# Side-chain substitutions in a nanobody designed against a Burkholderiales acyl-CoA dehydrogenase

The target is an acyl-CoA dehydrogenase from Burkholderiales, possibly a single domain of it: MPHKRFTTLEQDQLEWISRFADRLRLEQPAFADENRSHEANEIARSLWEQPDWRVLDPHAAAERWIEQQAAH

The starting binder is a nanobody (VHH): QVQLVESGGGLVQAGGSLRLSCAASGRTEGIYSMAWFRQAPGKEREFVAAVKRSGSTYYADSVKGRFTISRDNAKNTVFLQMNSLKPEDTAVYYCAAYLPYDSSSRYSSGIYWGQGTQVTVSS

Modelled complex:
């Protein structure tokens, strides 16, 4: 792949996904399993595409997501 | 607690411009992002634009190229410059502020909303 400078938005996306996924793995041990660890990143990537989630601090977003799962 | 005060709404003819302001006060330290949403009568609230603490901005497709969001970090104020206004832009515009997560404090992350400012675009 050619070298590419990430834009501010791309850097923000990468950081958001990483921080969301790290928080989710910390709070939900099932996502810390090596075989399921990628699922936290997939959830984060999907939520990033939604404006109501993207505006949230990623740790706050992870807590909100967890709360929504527990409510059902 | 964060208080948000919107201003700058009004009546304007199609093709005109308006500049909305939203000033945040109270516990504004480290606001993660600020955004504008809008809601027309009988419709669901719709995202318009956001600016993050990082400086990143993003827009709904319906306003790209016409609206510009900017932030004055010194005053915790966000602006929405609305150009080339259309009748379908008629709505109440709401400012929102999103606080960072803080696990060590009862000041958990929150979403704070202004009371809205009416924008009416006549044909």
């Amino acid at each position: 792949m050619p070298h590419k400078r990430f834009t501010t938005l791309e850097q923000d996306q990468l950081e958001w996904i990483s921080r969301f996924a790290d928080r989710l793995r910390l709070e939900q041990p099932a996502f810390a399993d090596e075989n399921r660890s990628h699922e936290a990143n997939e959830i984060a990537r999907s939520l990033w595409e939604q404006p109501d989630w993207r505006v949230l601090d990623p740790h706050a977003a992870a807590e909100r997501w967890i709360e929504q799962q527990a409510a059902h | 607690q964060v208080q948000l005060v919107e201003s700058g709404g009004g009546l304007v003819q199609a093709g005109g411009s308006l500049r909305l302001s939203c000033a945040a006060s109270g516990r504004t330290e480290g606001i993660y992002s600020m955004a504008w949403f809008r809601q027309a009568p009988g419709k669901e609230r719709e995202f318009v634009a956001a600016v993050k603490r990082s400086g990143s901005t993003y827009y709904a497709d319906s306003v790209k190229g016409r609206f510009t969001i900017s932030r004055d970090n010194a005053k915790n104020t966000v602006f929405l410059q609305m150009n080339s206004l259309k009748p379908e832009d008629t709505a109440v515009y709401y400012c929102a502020a999103y606080l960072p997560y803080d696990s060590s404090s009862r000041y958990s992350s929150g979403i704070y909303w202004g009371q809205g400012t009416q924008v009416t675009v006549s044909s």

Residues are numbered sequentially along each chain, without an antibody numbering scheme. The site on the target combines a loop at Leu56 and Asp57 with helical residues, including Pro51, Arg54 and Val55 before the loop and Pro58 to Ala60, Glu63 and Arg64 after it. Target Thr8, Leu9, Asp12 and Arg23 contribute from earlier in the chain. The nanobody meets this surface with all three complementarity-determining regions (CDRs) and with framework residues Arg45 and Phe47.

All structures and binding effects described here are computed, and none has been tested experimentally. Each candidate is built on the running best, initially the starting design, and compared with it.

## 1. Ser33Asn/Ser56Thr/Pro100Leu/Tyr101Asn

In CDR1, Ser33 rests on target Val55 and hydrogen bonds to its backbone, while Ser56 in CDR2 lies against target Thr8 and Leu9. In CDR3, Pro100 grazes target Asp57, and Tyr101 hydrogen bonds to target Arg23 and covers His59, Ala60 and Glu63.

The candidate scores far below the starting design and is discarded. It has no reliable modeled pose, and the damage cannot be assigned to any one of the four substitutions.

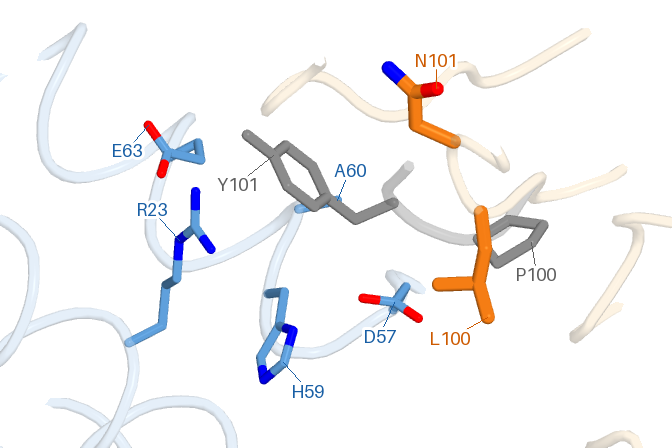
Tyr101Asn and Pro100Leu, overlaid on the earlier pose near target Arg23, Asp57, His59, Ala60 and Glu63, with old side chains gray, new ones orange and target residues blue. The close-ups each come from a single predicted structure, whose polar contacts are dashed; the description keeps to bonds found in a majority of the models.

## 2. Tyr32Asn/Ser56Trp/Tyr98Glu/Leu99Ile

Tyr32 in CDR1 spans target Val55 through Pro58, and Tyr98 in CDR3 contacts target Val55 and Leu56. Ser56 adjoins target Thr8 and Leu9, whereas Leu99 only brushes target Asp57.

This is a much poorer predicted binder, and it is set aside. Its placement is uncertain. Replacing two aromatic rings with polar groups beside a largely nonpolar patch is a plausible cause, though not an isolated one.

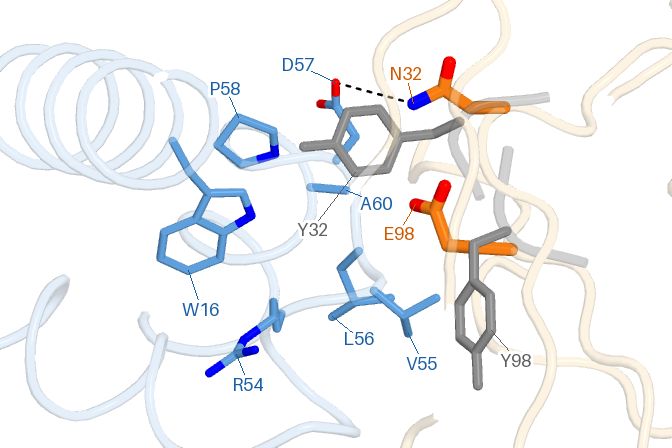
Tyr32Asn and Tyr98Glu beside target Arg54 through Pro58.

## 3. Ser33Asn

Here the serine that hydrogen bonds to the backbone of target Val55 is exchanged on its own for a larger amide.

The calculation strongly disfavors the change, and Ser33 stays. No dependable pose emerges. Asparagine can also form hydrogen bonds, so the likely difficulty is fitting it where a short hydroxyl reaches the backbone. This substitution could by itself account for the result of candidate 1.

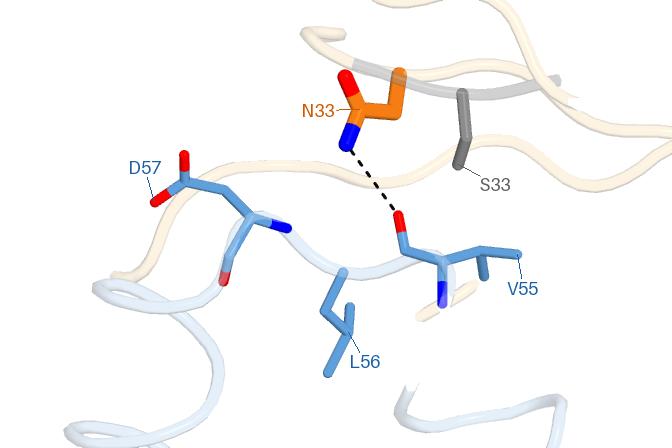
Ser33Asn with target Val55, Leu56 and Asp57.

## 4. Tyr32Val/Ser33Phe/Tyr58Gln/Ser109Ile

Tyr32 and Ser33 together cover target Val55 through Pro58. Tyr58 in CDR2 lies on target Arg54 and makes another hydrogen bond to the Val55 backbone. Ser109 in CDR3 has no persistent contact.

The combination is far inferior by the score and is dropped. The model cannot place it with confidence. Several contacts around target Val55 are put at risk together, so their contributions cannot be separated.

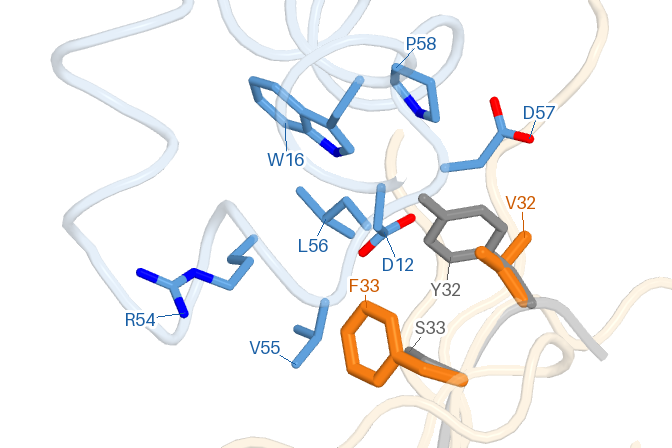
Tyr32Val and Ser33Phe, overlaid on the earlier pose near target Arg54 through Pro58.

## 5. Ala50Leu

Ala50 in CDR2 makes only marginal contact with target Val55. Leucine extends its methyl group into a branched hydrocarbon.

The substitution is predicted to destabilize the complex greatly, and alanine is kept. No well-defined pose remains. A light contact need not imply spare room: leucine may crowd the target's valine or neighboring nanobody side chains.

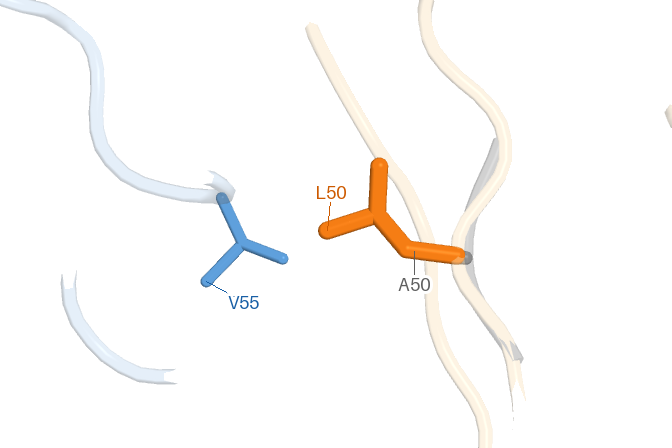
Ala50Leu, overlaid on the earlier pose beside target Val55.

## 6. Ala35Thr

Ala35 in CDR1 also sits at the edge of target Val55. Threonine adds a hydroxyl and a branch close to the backbone.

The candidate scores below the running best and is not retained. The loss is smaller than for Ala50Leu, but the pose is again unreliable. Even modest added bulk or polarity seems unwelcome here.

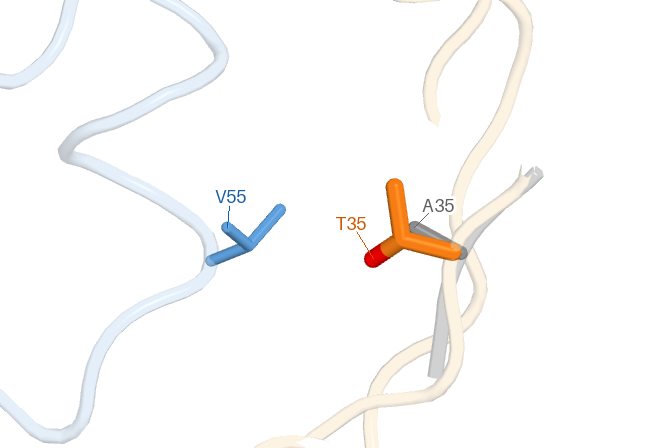
Ala35Thr beside target Val55.

## 7. Ser33Glu

Glutamate puts a longer, negatively charged side chain in place of the serine that bonds to the backbone of target Val55.

The result is a far poorer predicted binder, with no trustworthy pose, and the starting design stands. Asparagine and glutamate differ in charge but both exceed serine in size, which suggests that this position needs a small hydrogen-bonding group.

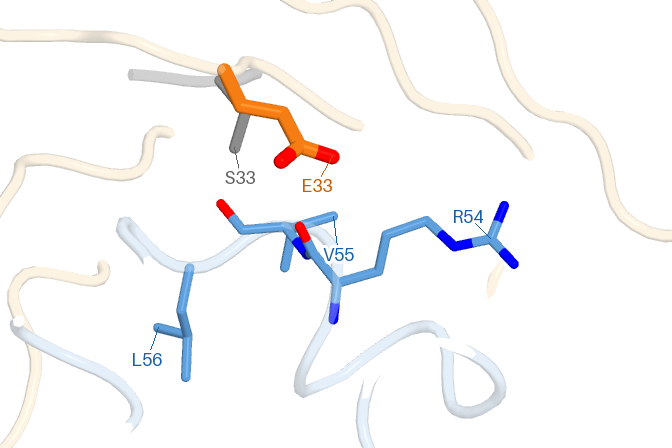
Ser33Glu, overlaid on the earlier pose near target Arg54, Val55 and Leu56.

## 8. Tyr98Phe

Tyr98 presses against target Val55 and Leu56. Phenylalanine preserves its ring and removes only the hydroxyl.

The candidate is far superior by the score and becomes the running best. Phe98 keeps both contacts, and the backbone of nanobody Tyr101 gains a hydrogen bond to target Asp57. The hydroxyl was probably a liability, since burying a polar group against hydrocarbon side chains strips away its water without supplying a new partner.

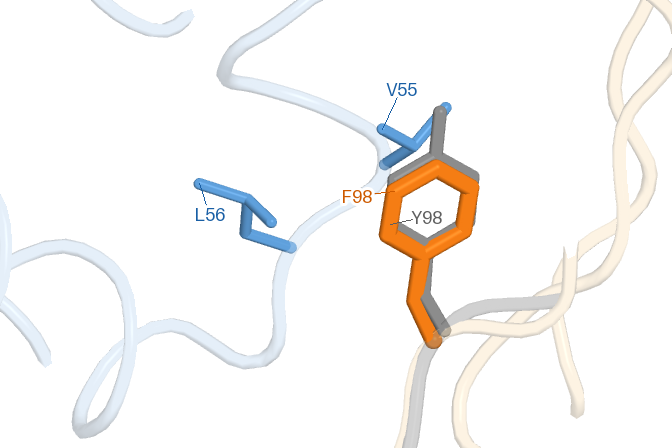
Tyr98Phe against target Val55 and Leu56.

## 9. Tyr32Thr/Ser54Thr/Leu99Tyr/Pro100Ser

Of these four residues, only Tyr32 has extensive contacts, along target Val55 through Pro58. Ser54 in CDR2 skims target Thr8 and Asp12, while Leu99 and Pro100 just reach target Asp57.

The set is heavily disfavored by the calculation and is not carried forward. No convincing pose is found. Loss of the Tyr32 ring is a feature shared with candidates 2 and 4, but altered CDR3 geometry could also contribute.

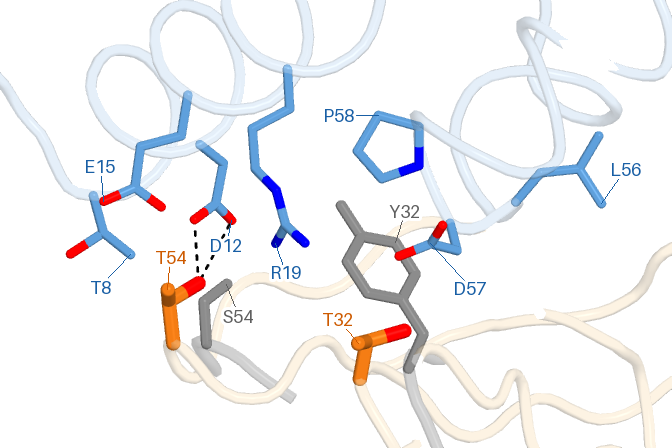
Tyr32Thr and Ser54Thr near target Thr8, Asp12 and Leu56 through Pro58.

## 10. Ser56Tyr/Phe98Met/Tyr101His/Arg106His

Ser56 contacts target Thr8 and Leu9, and Phe98 contacts target Val55 and Leu56. Tyr101 lies across target Arg23, His59, Ala60 and Glu63, with its backbone bonded to Asp57. Arg106 in CDR3 has no regular partner.

This candidate is inferior by the score, leaving the Tyr98Phe design in place. Tyr56 trades target Leu9 for Asp12, Met98 keeps both contacts, and His106 remains unengaged. His101 retains only target Ala60 and Glu63. Although nanobody Pro100 now meets target Asp57 more closely, the reduced coverage at position 101 may explain part of the decline.

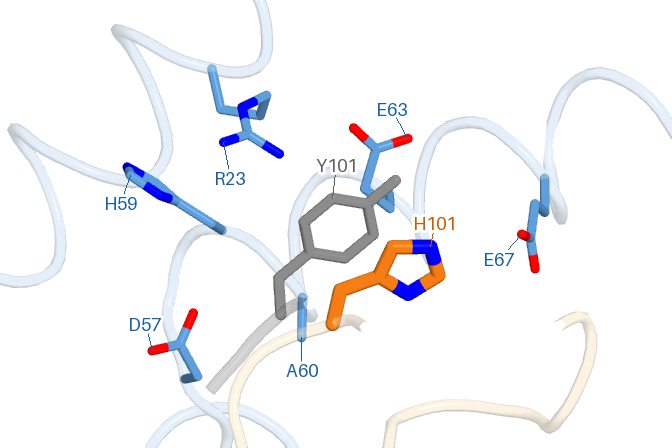
Tyr101His among target Arg23, Asp57, His59, Ala60 and Glu63.

## 11. Ser56Lys

The small serine beside target Thr8 and Leu9 becomes a long, positively charged lysine.

The change is predicted to destabilize the complex severely and is rejected. Target Asp12 is nearby, yet no credible pose is obtained. Size alone is an incomplete explanation, because tyrosine here still allowed a pose in candidate 10. The charge may sit poorly beside target Leu9 or near nanobody Lys52, which already pairs with Asp12.

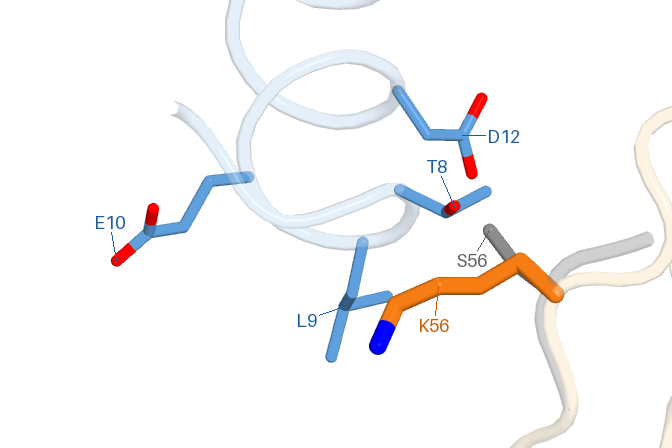
Ser56Lys, overlaid on the earlier pose near target Thr8, Leu9, Glu10 and Asp12.

## 12. Tyr32Asp

Tyr32, whose ring runs along target Val55, Leu56, Asp57 and Pro58, is replaced singly by a short acidic residue.

The candidate falls far below the running best in score, so tyrosine remains. Asp32 keeps only a glancing contact with target Asp57. It loses the broad packing surface and probably adds charge repulsion. The lost surface would also fit the earlier combinations containing asparagine, valine or threonine here.

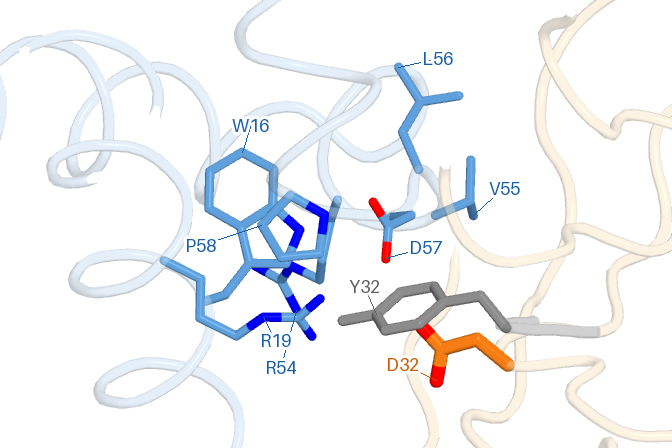
Tyr32Asp beside target Arg54 through Pro58.

## 13. Phe98Ala

Alanine removes the ring that Phe98 sets against target Val55 and Leu56.

The score is essentially unchanged, and Phe98 is retained. Ala98 scarcely reaches either residue, so the ring's contacts appear dispensable. This supports the inference that Tyr98Phe helped by removing a hydroxyl, and shows that a visible contact need not add much to predicted binding.

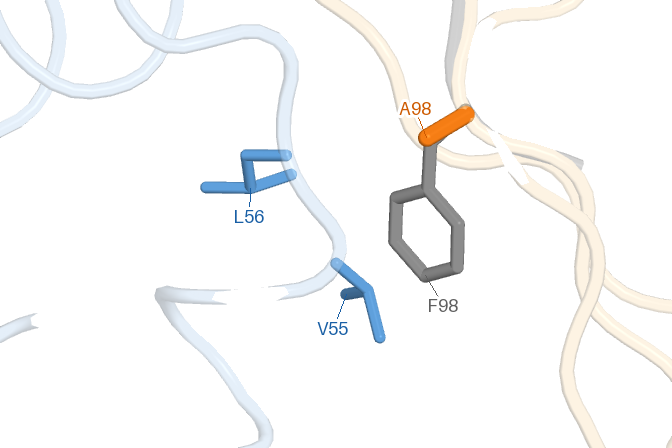
Phe98Ala with target Val55 and Leu56.

## 14. Ser56Thr

Threonine keeps the hydroxyl of Ser56, next to target Thr8 and Leu9, and adds a methyl group.

The calculation favors this candidate, which takes over as the running best. Thr56 holds the same contacts. Nearby, nanobody Tyr58 gives up its hydrogen bond to the target Val55 backbone, forms one to Asp12 and gains contact with Trp48. A compact, neutral addition may improve the local fit, though the benefit could equally come from the rearranged tyrosine. The presence of Ser56Thr in candidate 1 shows how a combination can mask a useful substitution.

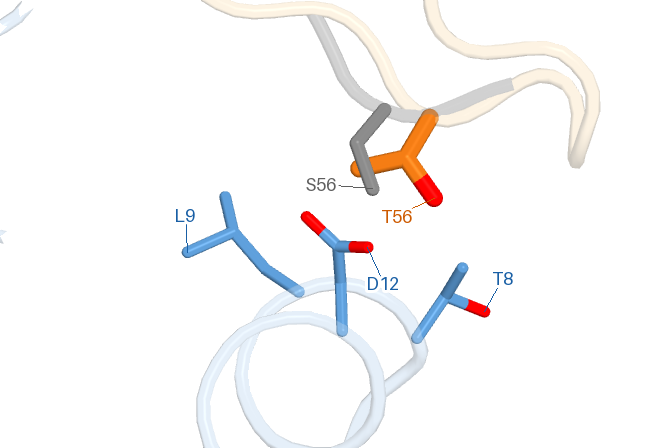
Ser56Thr next to target Thr8, Leu9 and Asp12.

## 15. Tyr58Phe

Tyr58 now contacts target Leu9, Asp12, Trp48 and Arg54, and hydrogen bonds to Asp12. Phenylalanine lacks its hydroxyl.

The two designs score about equally, and the running best is unchanged. Phe58 settles against target Pro51, Arg54 and Val55. Nanobody Arg45 loses its salt bridge to target Asp52, and Thr56 loses contact with target Thr8. The new nonpolar packing may roughly offset these losses.

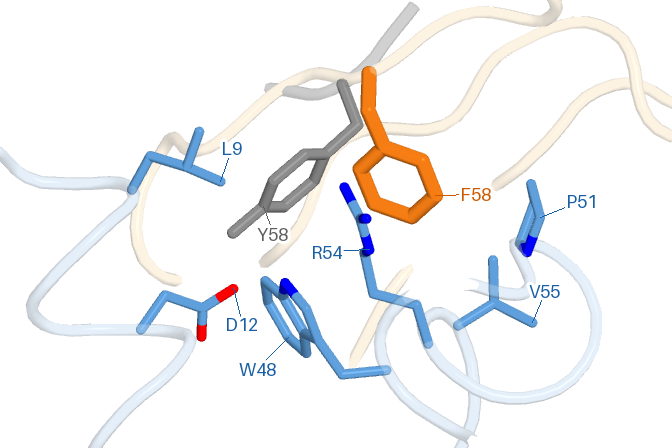
Tyr58Phe among target Leu9, Asp12, Trp48, Pro51, Arg54 and Val55.

## 16. Tyr58Phe/Pro100Leu/Tyr107Arg/Ile111Glu

The removal of the Tyr58 hydroxyl, which bonds to target Asp12, is joined by three CDR3 substitutions. Pro100 lightly touches target Asp57, Tyr107 has no lasting contact, and Ile111 rests on target Leu56.

The candidate is a better predicted binder, and all four substitutions enter the running best. Glu111 forms a salt bridge with target Arg64, while Phe58 again lies on target Pro51, Arg54 and Val55. Leu100 stays peripheral and Arg107 finds no steady partner. Nanobody Lys52 and Thr56 gain packing with target Arg54 and Asp12, respectively, and the bridge from Arg45 to target Asp52 is lost. Since Tyr58Phe alone was neutral, the new charge pair is a plausible source of the gain, but it is not tested separately.

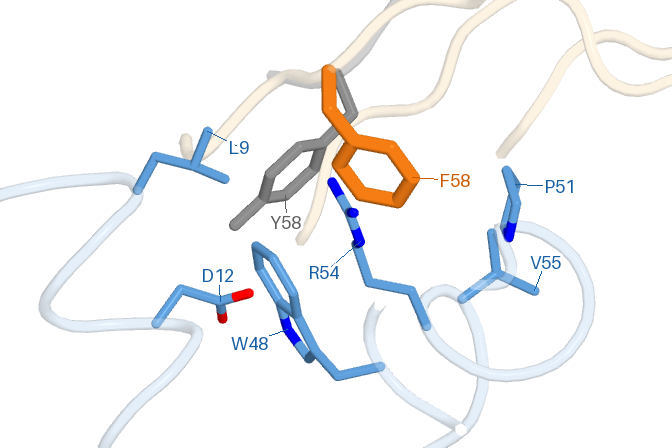
Tyr58Phe with target Leu9, Asp12, Trp48, Pro51, Arg54 and Val55.

## 17. Leu100Lys

Leu100 lies at the fringe of target Asp57. Lysine brings a positive charge near that carboxylate.

The calculation finds little difference, and leucine is kept. Lys100 makes the same faint contact and forms no salt bridge. The side chain probably faces mostly solvent, where its chemistry matters little.

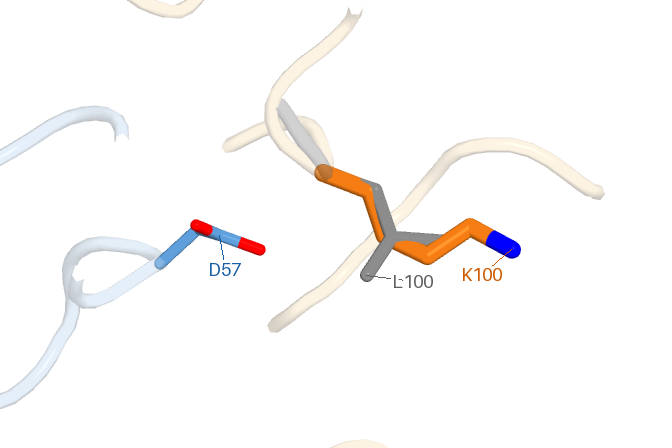
Leu100Lys near target Asp57.

## 18. Phe98Ile/Leu100Ala/Tyr101Leu/Ser109Ala

Phe98 contacts target Val55 and Leu56, and Leu100 brushes target Asp57. Tyr101 hydrogen bonds to target Arg23 and covers His59, Ala60 and Glu63. Ser109 by now also rests on target Ala60.

The candidate is a poorer predicted binder and is not adopted. Ile98 keeps only target Leu56, Ala100 remains marginal, and Ala109 hardly reaches target Ala60. Leu101 contacts target His59 and Ala60 and bonds through its backbone to Asp57, but loses Arg23 and Glu63. Because positions 98 and 100 tolerate single changes, the loss of Tyr101 is a likely contributor, although Ser109Ala cannot be excluded.

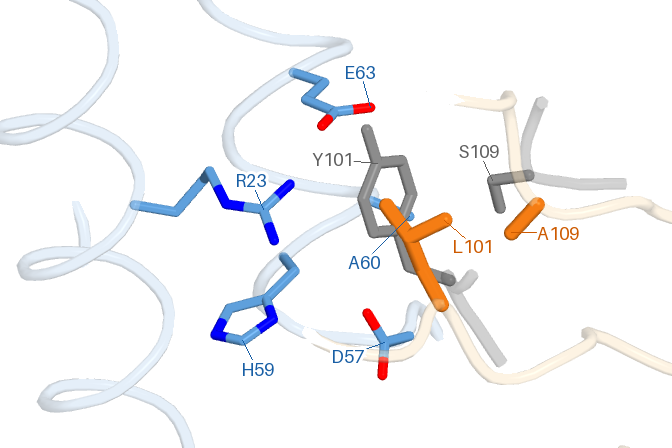
Tyr101Leu and Ser109Ala near target Arg23, Asp57, His59, Ala60 and Glu63.

## The resulting design and the requirements of the site

The best design overall is candidate 16, which carries Ser56Thr/Tyr58Phe/Tyr98Phe/Pro100Leu/Tyr107Arg/Ile111Glu. It scores far above the starting design, and its interface is predicted with confidence.

Its sequence is: QVQLVESGGGLVQAGGSLRLSCAASGRTEGIYSMAWFRQAPGKEREFVAAVKRSGTTFYADSVKGRFTISRDNAKNTVFLQMNSLKPEDTAVYYCAAFLLYDSSSRRSSGEYWGQGTQVTVSS

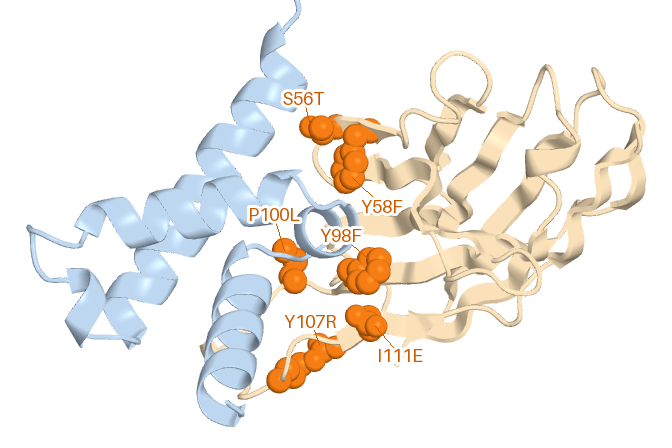
The final complex, with the target pale blue, the nanobody pale orange and side chains that differ from the start shown as orange spheres.

The predictions favor a close fit around target Val55 through Pro58. On the nanobody, this means a broad aromatic side chain at position 32, serine at 33 to hydrogen bond to the Val55 backbone, and alanine at 35 and 50. Position 98 does best with a nonpolar residue, and either phenylalanine or alanine serves.

Around this center, the calculations favor threonine at nanobody position 56, against target Thr8 and Leu9, and accept tyrosine or phenylalanine at 58. Tyr101 reaching target Arg23 and Glu63, and Glu111 pairing with target Arg64, are supported only by combined substitutions. Nanobody Lys52, paired with target Asp12, and Phe47, on target Pro51, persist in the final model but are never varied. Position 100 is permissive.

The predictions argue against enlarging the small nanobody residues around target Val55, trading the ring at position 32 for a short polar or acidic group, keeping the tyrosine hydroxyl at 98, and placing lysine at 56.